The starting design was a nanobody modelled against the UPF0102 protein FP2501 from Flavobacterium psychrophilum, where it lay across a helix and the neighbouring strand. All structures and effects on binding described here came from computer prediction, and none was measured in a laboratory.

Target sequence: MAEHNDLGKFGEDLSVEFLQKKGYSILETNWTFQKAEIDIIAQKENILVIVEVKTRSSIDFGSPQDFVKPAKIQLLVKAVNEYVISNDLDLEIRFDIIAVYKERKEFKIEHFEDAFYHF

Starting nanobody: EVQLLESGGGLVQPGGSLRLSCAASGFTFSSFSMSWVRQAPGKGPEWVSGILSNSGSTYYADSVKGRFTISRDNSKNTLYLQMNSLRAEDTAVYYCARYATIGNTIVFDYRGQGTLVTVSS

The two are predicted to dock like this:
């Protein structure tokens, strides 16, 4: 979730709209299990796509893999497993990142598919 | 040709009201999420408000929440910003913009010349 409530919410909801326009079905937003919150759970074809939405300032340009620490990845995997079991899903799982940042007079949203691997 | 033409700015006293309009042409207006952004003299741009194309949900910067209302009329290809209880710090050039997809990126696409709002006693 972004740092400014409405600005962050706008960025997240733009991300949902963007995924829908790319043919994703949105299954959940802000889904929570224990201490983990999954920003967006979507599906495209036979792939369950877990999306982490990260708000960035202009000084924070690291690689997508650097956006999510290993401890967070473990929490997300645990949450995704619960979601899959609870909904009896038989889908391939993919982890994506959507970076949302302000750059001069623009909002920019960048989608990184398959941004990190789970174990 | 994609065009966004802002209007409705002017000089107003503190506590007053203005309604800004953004006339859109050259694209399917109803398919694009939109924002108002402002730039005060000598400062960088500040996001003011946004509206989604799919749900029509509206969003506001904390500095304007409760005073400004964003709306759109898809039949007229027009975006609006109703500004009430204006303050000196609202003085800026106001721009509208659409959000467009280029590959895997959503970008702020096209802005007009803006419309100047001056709030002064």
């Amino acid at each position: 979730m972004a740092e400014h409530n409405d600005l962050g919410k706008f960025g997240e909801d733009l991300s949902v709209e963007f995924l829908q326009k790319k043919g994703y079905s949105i299954l959940e937003t802000n889904w929570t299990f224990q201490k983990a919150e999954i920003d967006i759970i979507a599906q495209k074809e036979n792939i369950l796509v877990i999306v982490e939405v990260k708000t960035r300032s202009s000084i924070d340009f690291g690689s997508p893999q650097d956006f999510v620490k290993p401890a967070k990845i473990q929490l997300l995997v645990k949450a995704v497993n619960e979601y899959v079991i609870s909904n009896d899903l038989d889908l391939e799982i993919r982890f994506d990142i959507i970076a949302v940042y302000k750059e001069r007079k623009e909002f920019k949203i960048e989608h990184f598919e398959d941004a990190f691997y789970h174990f | 040709e994609v065009q966004l033409l802002e209007s409705g700015g002017g000089l107003v006293q503190p506590g007053g009201s203005l309604r800004l309009s953004c006339a859109a042409s050259g694209f399917t207006f109803s398919s694009f999420s939109m924002s108002w952004v402002r730039q005060a003299p000598g400062k960088g741009p500040e996001w003011v408000s946004g509206i989604l194309s799919n749900s029509g949900s509206t969003y506001y910067a904390d500095s304007v929440k409760g005073r400004f209302t964003i709306s759109r009329d898809n039949s007229k290809n027009t975006l609006y910003l109703q500004m009430n209880s204006l303050r000196a710090e609202d003085t800026a050039v106001y721009y509208c913009a659409r959000y467009a997809t280029i590959g895997n990126t959503i970008v702020f696409d096209y802005r007009g010349q803006g419309t100047l709002v001056t709030v002064s006693s």

Residues are numbered sequentially along each chain, without an antibody numbering scheme. On the target helix, binder Leu52, Tyr59 and Tyr99 gathered around Phe10, while binder Ser33, Ser53 and Asn54 hydrogen-bonded to Glu17. The binder's third loop, CDR3, followed the target strand, making backbone hydrogen bonds to Phe107, Ile109 and His111. The framework also took part: Trp47 covered target Asp6, Leu7 and Phe10, and Lys65 formed a salt bridge with that aspartate. Each candidate was made from the current lead, initially this design, and compared with it.

## Candidate 1

The first edits were S35L/Y59L/T101L/G103F. Binder Tyr59 had rested against target Asp6, Lys9 and Phe10 and hydrogen-bonded to Asp13. Binder Thr101 had contacted target Phe18, while Ser35 and Gly103 only grazed target Phe10 and Phe18, respectively.

The candidate ranked far worse, and no reliable pose emerged. Losing the tyrosine or crowding two small positions could have been responsible.

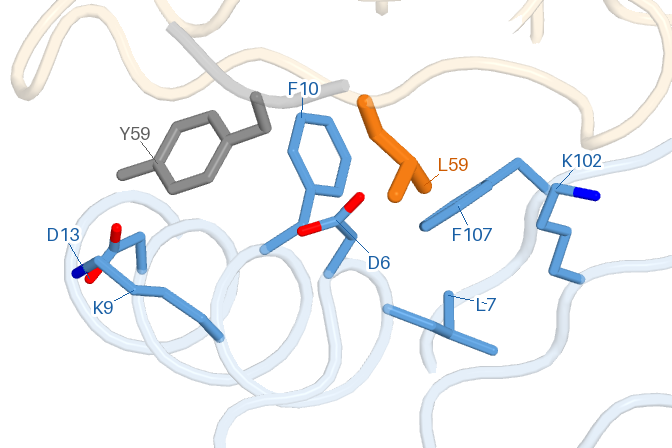
Y59L near target Asp6, Lys9, Phe10 and Asp13, with the old side chain gray, the new one orange and target residues blue. Dashes in these pictures mark polar contacts in a single prediction; only those that persist from model to model count as bonds in the text.

## Candidate 2

S53R/N104F altered two hydrogen-bonding sites. Binder Ser53 had engaged target Glu17 through both backbone and side chain, and binder Asn104 had paired with the backbone of target His111.

This was a much poorer predicted binder, which could not be placed with confidence. Arginine may have been too long to replace serine's close bond, despite its complementary charge, though the phenylalanine could also have contributed.

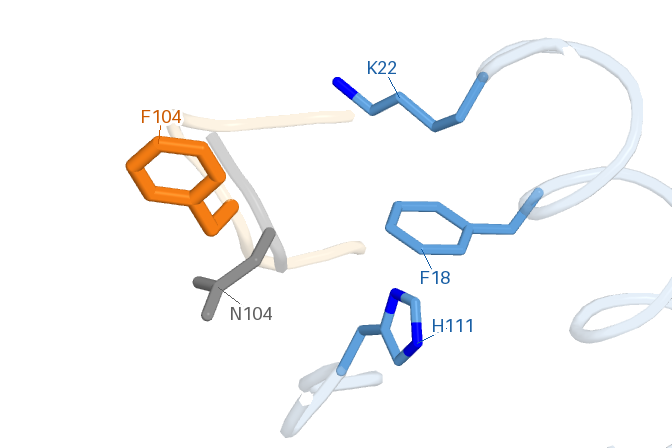
N104F beside target Phe18, Lys22 and His111.

## Candidate 3

Before N54I/T105G/I106R, binder Asn54 had bonded to target Glu17 and Gln20, and binder Thr105 had touched target Lys108. Binder Ile106 had lain against target Phe18 and Ile109, pairing with the latter's backbone.

Predicted binding was far weaker, and the pose was uncertain. One plausible cause was the charged arginine entering a hydrophobic patch, perhaps compounded by glycine loosening the loop.

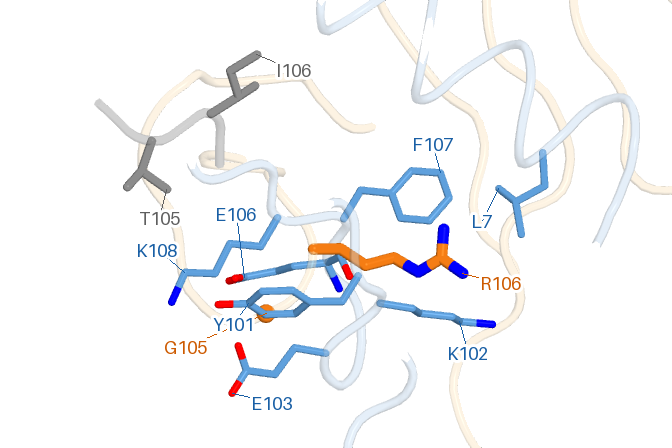
I106R/T105G laid onto the earlier pose, with target residues including Glu106, Phe107 and Lys108.

## Candidate 4

T101I/F108V changed two CDR3 residues. Thr101 had contacted target Phe18, while Phe108 had leaned on target Lys105 and Glu106 and shared a backbone bond with target Phe107.

The candidate ranked better and became the current lead. Ile101 reached target Lys21 as well as Phe18, whereas Val108 kept only the Glu106 contact. Binder Gly103 gained a backbone bond to target Lys22, and binder Thr105 and Ile106 reached target Glu110 and Leu14, respectively. The loop seemed to fit the helix more closely, though neither edit could be credited alone.

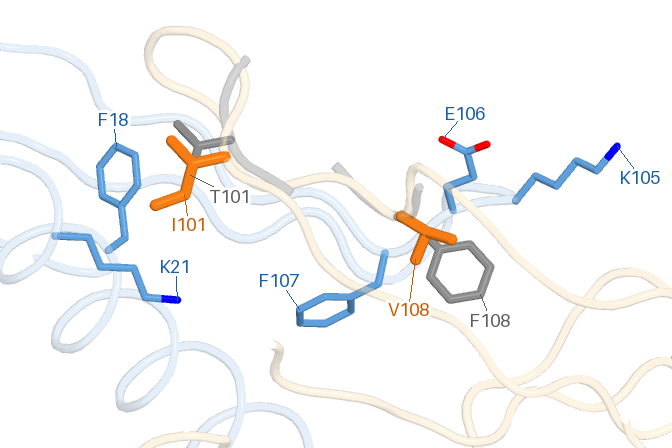
F108V/T101I with target Phe18, Lys21, Lys105, Glu106 and Phe107.

## Candidate 5

Next came S33A/N54I/I106P/V108I. Binder Ser33 and Asn54 had bonded to target Glu17. In CDR3, Ile106 had touched target Leu14, Phe18 and Ile109, and Val108 had touched target Glu106.

The result was expected to be a much weaker binder. Ala33 lost its bond to Glu17, Ile54 kept its own, and Ile108 made no stable contact. Pro106 still touched target Ile109, but backbone bonds to target Ile109, His111 and Lys22 disappeared. Proline lacks an amide hydrogen, so it probably disrupted the strand pairing.

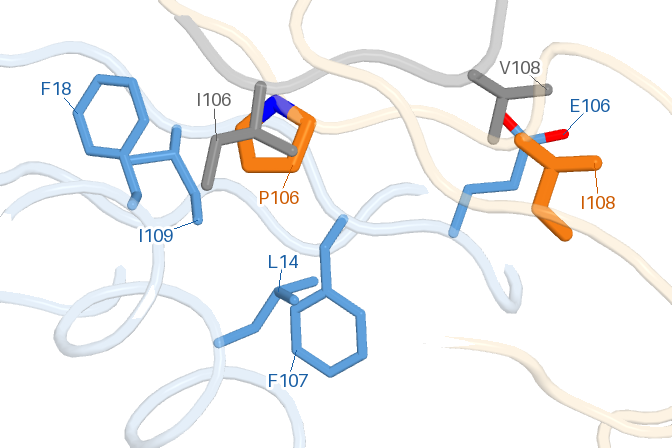
I106P/V108I with target Leu14, Phe18, Glu106, Phe107 and Ile109.

## Candidate 6

I51W/N104S replaced binder Ile51, which had only brushed target Phe10, and binder Asn104, which in the current lead bonded to target Lys22 and His111.

The ranking hardly moved, and the edits were not kept. Trp51 remained peripheral, and Ser104 preserved the backbone bond to His111, which needs no particular side-chain group. Its lost bond to Lys22, and binder Leu52's lost contact with target Phe10, brought no evident net cost.

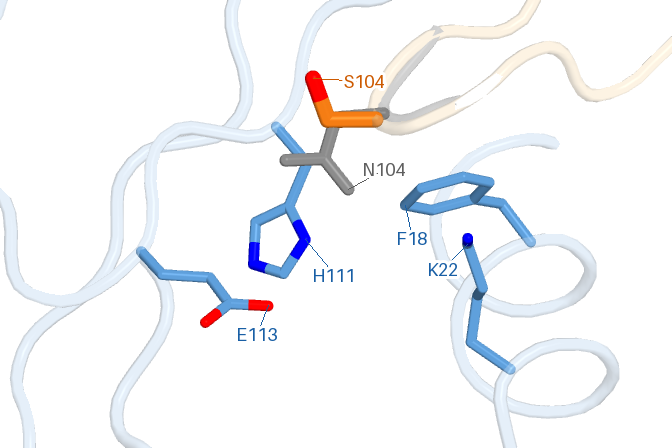
N104S near target Phe18, Lys22, His111 and Glu113.

## Candidate 7

T58E/Y59P changed adjacent CDR2 residues. Thr58 had scarcely met target Asp6, whereas Tyr59 had spanned target Asp6, Lys9, Phe10 and Asp13.

This candidate was a poorer predicted binder. Glu58 made no lasting contact, and Pro59 retained only Asp6 and Phe10. Target Asp6 lost its bond to binder Tyr60 and lay near the like-charged binder Asp62. A new bond from binder Ser57 to target Asp13 apparently did not compensate.

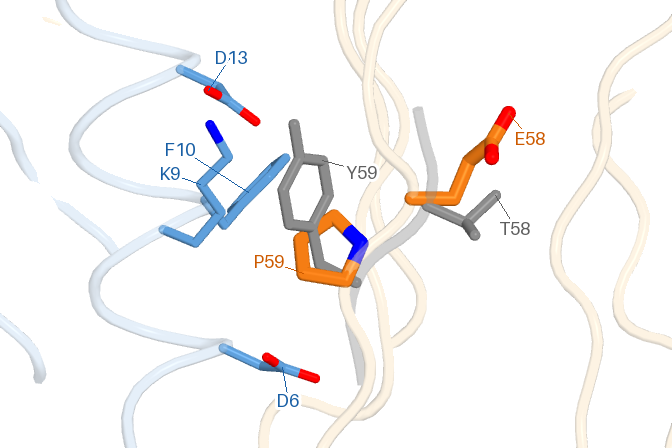
Y59P/T58E with target Asp6, Lys9, Phe10 and Asp13.

## Candidate 8

Y99L/T105S/I106M fell within CDR3. Tyr99 had contacted target Phe10, Leu14 and Phe107; Thr105, target Lys108 and Glu110; and Ile106, target Leu14, Phe18 and Ile109.

The candidate was a better predicted binder, and all three edits joined the current lead. Leu99 kept Phe10 and Leu14, Ser105 made only glancing contacts, and Met106 preserved its predecessor's packing and backbone bond. Binder Asn54 regained a bond to target Gln20. Leucine and flexible methionine may have fitted the hydrophobic surface more comfortably, but the contacts did not clearly explain the gain.

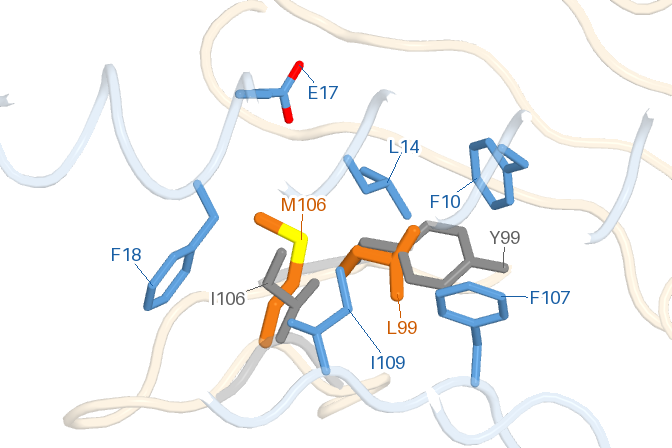
I106M/Y99L against target residues including Phe10, Leu14, Phe18 and Ile109.

## Candidate 9

S31D/F32H lay in CDR1, where the Ser31 backbone had bonded to target Lys21 and Phe32 had just grazed it.

Predicted binding was about the same, so the current lead stood. Asp31 kept the backbone bond, and His32 had no persistent partner. Placing an acid near the lysine produced no salt bridge, suggesting that these side chains contributed little.

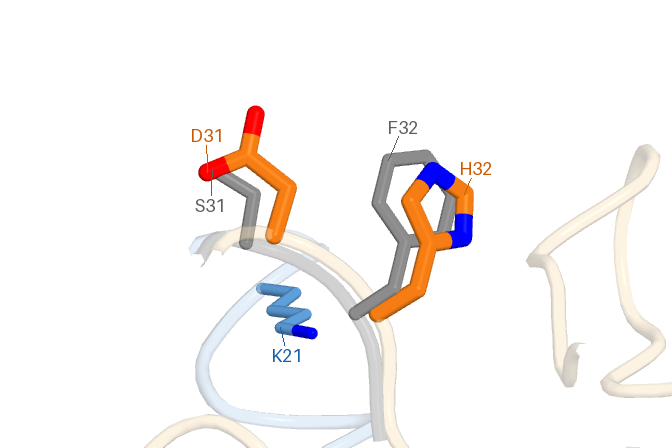
S31D/F32H beside target Lys21.

## Candidate 10

L52D/T58S replaced binder Leu52, which had nestled among target Phe10, Asp13 and Leu14, and binder Thr58, at the fringe of target Asp6.

It ranked far worse and gave no dependable pose. The aspartate was the likelier cause, since it would replace hydrophobic packing with a negative charge beside target Asp13.

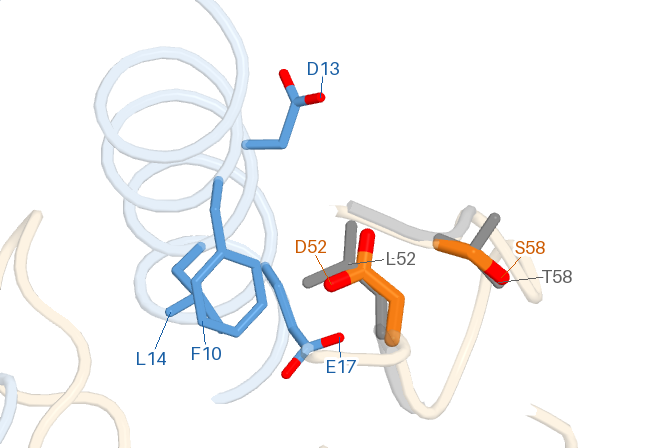
L52D/T58S laid onto the earlier pose, with target Phe10, Asp13, Leu14 and Glu17.

## Candidate 11

In S105N/M106I, binder position 106 returned to isoleucine. Its methionine had covered target Leu14, Phe18 and Ile109, while neighbouring Ser105 had touched the target only lightly.

The pair was expected to give a weaker binder. Yet Ile106 kept the same partners and backbone bond, and Asn105 added packing against target Glu110. The contacts therefore left the decline unexplained.

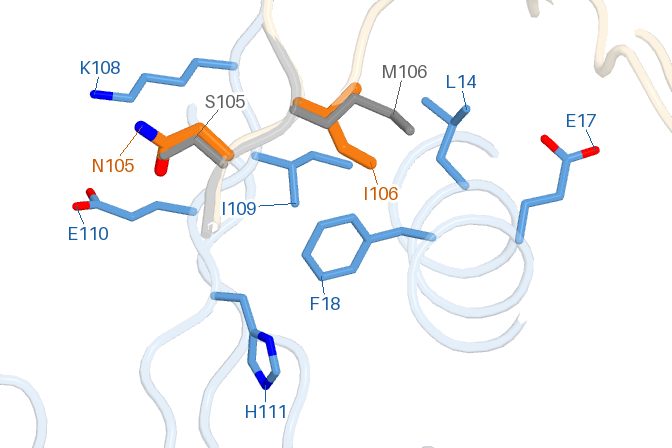
M106I/S105N near target Leu14, Phe18, Ile109 and Glu110.

## Candidate 12

S33E/N54H/N104W/V107Y enlarged four binder residues. Ser33 and Asn54 had bonded to target Glu17, with Asn54 also reaching Gln20. Asn104 had bonded to target Lys22 and His111, and Val107 had touched target Lys108.

A much poorer predicted binder resulted. Glu33 formed a salt bridge with target Lys21 but sat close to Glu17, where repulsion may have outweighed that gain. His54 and Trp104 lost the bonds to Gln20 and Lys22, although Trp104 reached target Glu113 and Tyr107 retained Lys108.

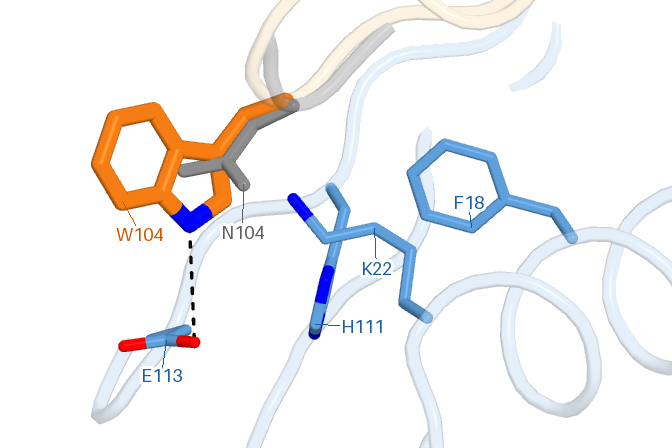
N104W with target Phe18, Lys22, His111 and Glu113.

## Candidate 13

Y59F/S105T removed the hydroxyl of binder Tyr59, which had bonded to target Asp13, and added a methyl group to the lightly engaged binder Ser105.

The candidate ranked worse. Its pose shifted, placing Phe59 against target Phe10, Lys102 and Phe107, and Thr105 against target Glu106. CDR1 lost its bonds to target Glu17 and Lys21. The hydroxyl may have helped orient the nanobody, although its removal was not tested alone.

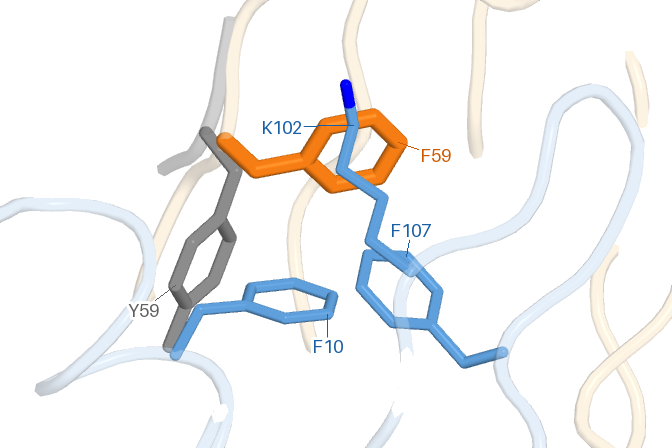
Y59F with target Phe10, Lys102 and Phe107, the old binder laid onto the new pose.

## Candidate 14

Before I101L/S105A, binder Ile101 had rested on target Phe18 and Lys21, while binder Ser105 had skimmed Phe18 and the target strand.

This was expected to be a far weaker binder. Leu101 touched target Phe18 and Lys22, and Ala105 stayed marginal. Bonds from binder Ser53 to target Lys21 and from binder Gly103 to target Lys22 were lost. Branching near the backbone, shared by isoleucine and threonine, may have supported the loop at position 101, though losing the serine hydroxyl could also have mattered.

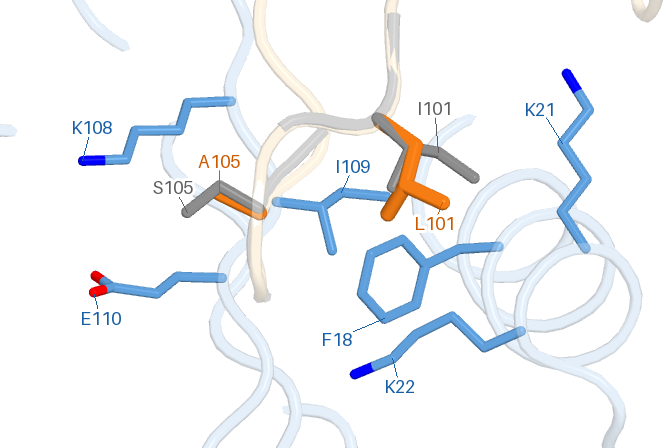
I101L/S105A near target Phe18, Lys21, Lys22 and Lys108.

## Candidate 15

S31V/V107K replaced binder Ser31, whose backbone had bonded to target Lys21, and binder Val107, which had lain against target Lys108.

The candidate ranked about level with the current lead and was not adopted. In a shifted pose, Val31 disengaged, Lys107 formed a salt bridge with target Glu106, and binder Trp47 exchanged target Leu7 and Phe10 for Lys105 and Phe107. Gains and losses apparently balanced.

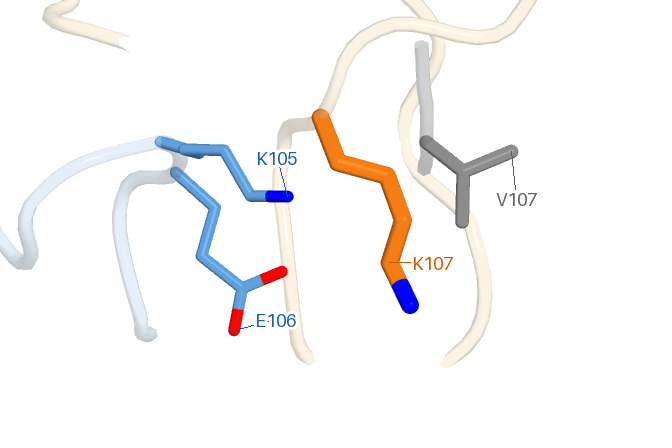
V107K with target Lys105 and Glu106, the old binder laid onto the new pose.

## Candidate 16

S31Q/L52Y/Y59T affected three binder residues facing the helix. Ser31 had bonded to target Lys21, while Leu52 and Tyr59 had shared the surface around target Phe10 and Asp13.

The ranking was far worse, with no trustworthy pose. Tyrosine may have been too bulky at position 52, and threonine too short to replace the ring at 59.

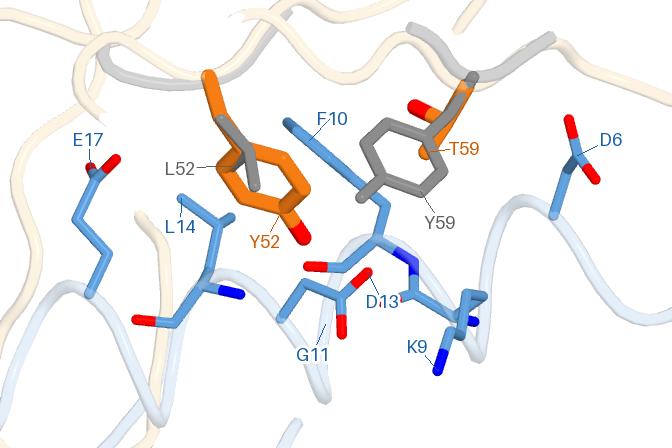
L52Y/Y59T laid onto the earlier pose, near target Asp6, Phe10, Asp13 and Leu14.

## Candidate 17

S33Y/N54R/L99W/M106L involved all three binder loops. Ser33 and Asn54 had bonded to target Glu17, while Leu99 and Met106 had together covered target Phe10, Leu14, Phe18 and Ile109.

It was a much poorer predicted binder. Tyr33 now occupied Phe10 and Leu14, and Trp99 met target Phe107 instead. Arg54 kept its backbone bond and Leu106 its contacts, but binder Tyr60 and Gly103 lost their bonds to target Asp6 and Lys22. The larger rings may have unsettled both ends of the helix interface.

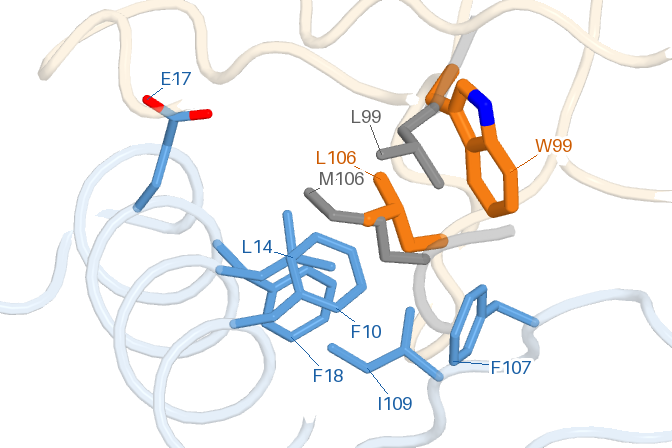
M106L/L99W near target Phe10, Leu14, Phe18, Phe107 and Ile109.

## Candidate 18

S33A/N54I/I102Q/V107L again changed binder Ser33 and Asn54, the partners of target Glu17, of which Asn54 had also bonded to Gln20. Binder Ile102 had lacked a stable contact, and binder Val107 had touched target Lys108.

The candidate ranked better and became the current lead. Ala33 gave up its hydrogen bond, but Ile54 kept the backbone bond and lay along target Glu17, Gln20 and Lys21. Gln102 stayed free, and Leu107 retained Lys108. Binder Leu52 reached target Glu17, while binder Asn104 lost its bond to target Lys22. Packing against the carbon stems of polar side chains may have helped. Because candidate 5 also carried S33A/N54I, its decline more likely arose from its CDR3 edits, although the backgrounds differed.

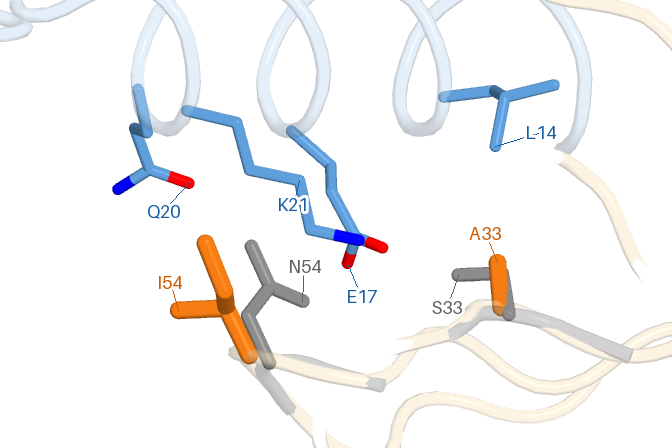
N54I/S33A with target Leu14, Glu17, Gln20 and Lys21.

## What the predictions favored

Candidate 18 was the best design overall, ranking far better than the start with a confidently predicted interface. It carried S33A/N54I/Y99L/T101I/I102Q/T105S/I106M/V107L/F108V.

Final nanobody: EVQLLESGGGLVQPGGSLRLSCAASGFTFSSFAMSWVRQAPGKGPEWVSGILSISGSTYYADSVKGRFTISRDNSKNTLYLQMNSLRAEDTAVYYCARLAIQGNSMLVDYRGQGTLVTVSS

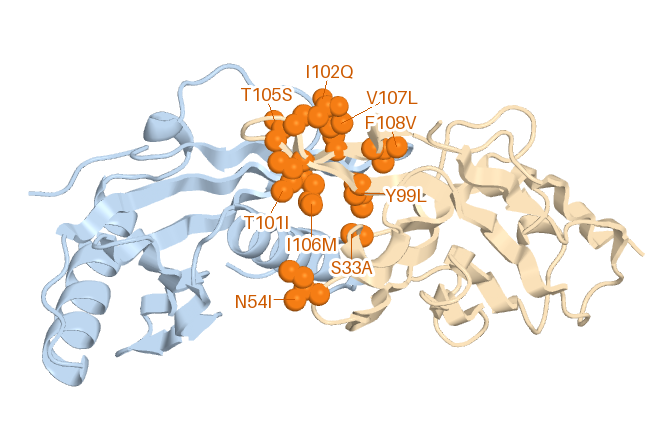
The final complex, with the target pale blue, the binder pale orange and side chains that differ from the start as orange spheres.

Since edits always came in groups, preferences at single positions remained inferences. The predictions favored medium-sized hydrophobic side chains over target Phe10, Leu14, Phe18 and Ile109, supplied by binder Leu52, Leu99, Ile101 and Met106 beside the unchanged Trp47. Around this core, they favored binder Tyr59 bonding to target Asp13, and a small residue at 33 with Ser53 and Ile54 around target Glu17. They also favored a CDR3 backbone able to bond to target Lys22, Ile109 and His111.

Binder positions 31, 32, 51 and 107 appeared more tolerant. The predictions argued against charge or a large ring at binder position 52, arginine or proline at 106, leucine at 101, bulky residues at 33, 53 and 104, tryptophan at 99, and every tested replacement of Tyr59.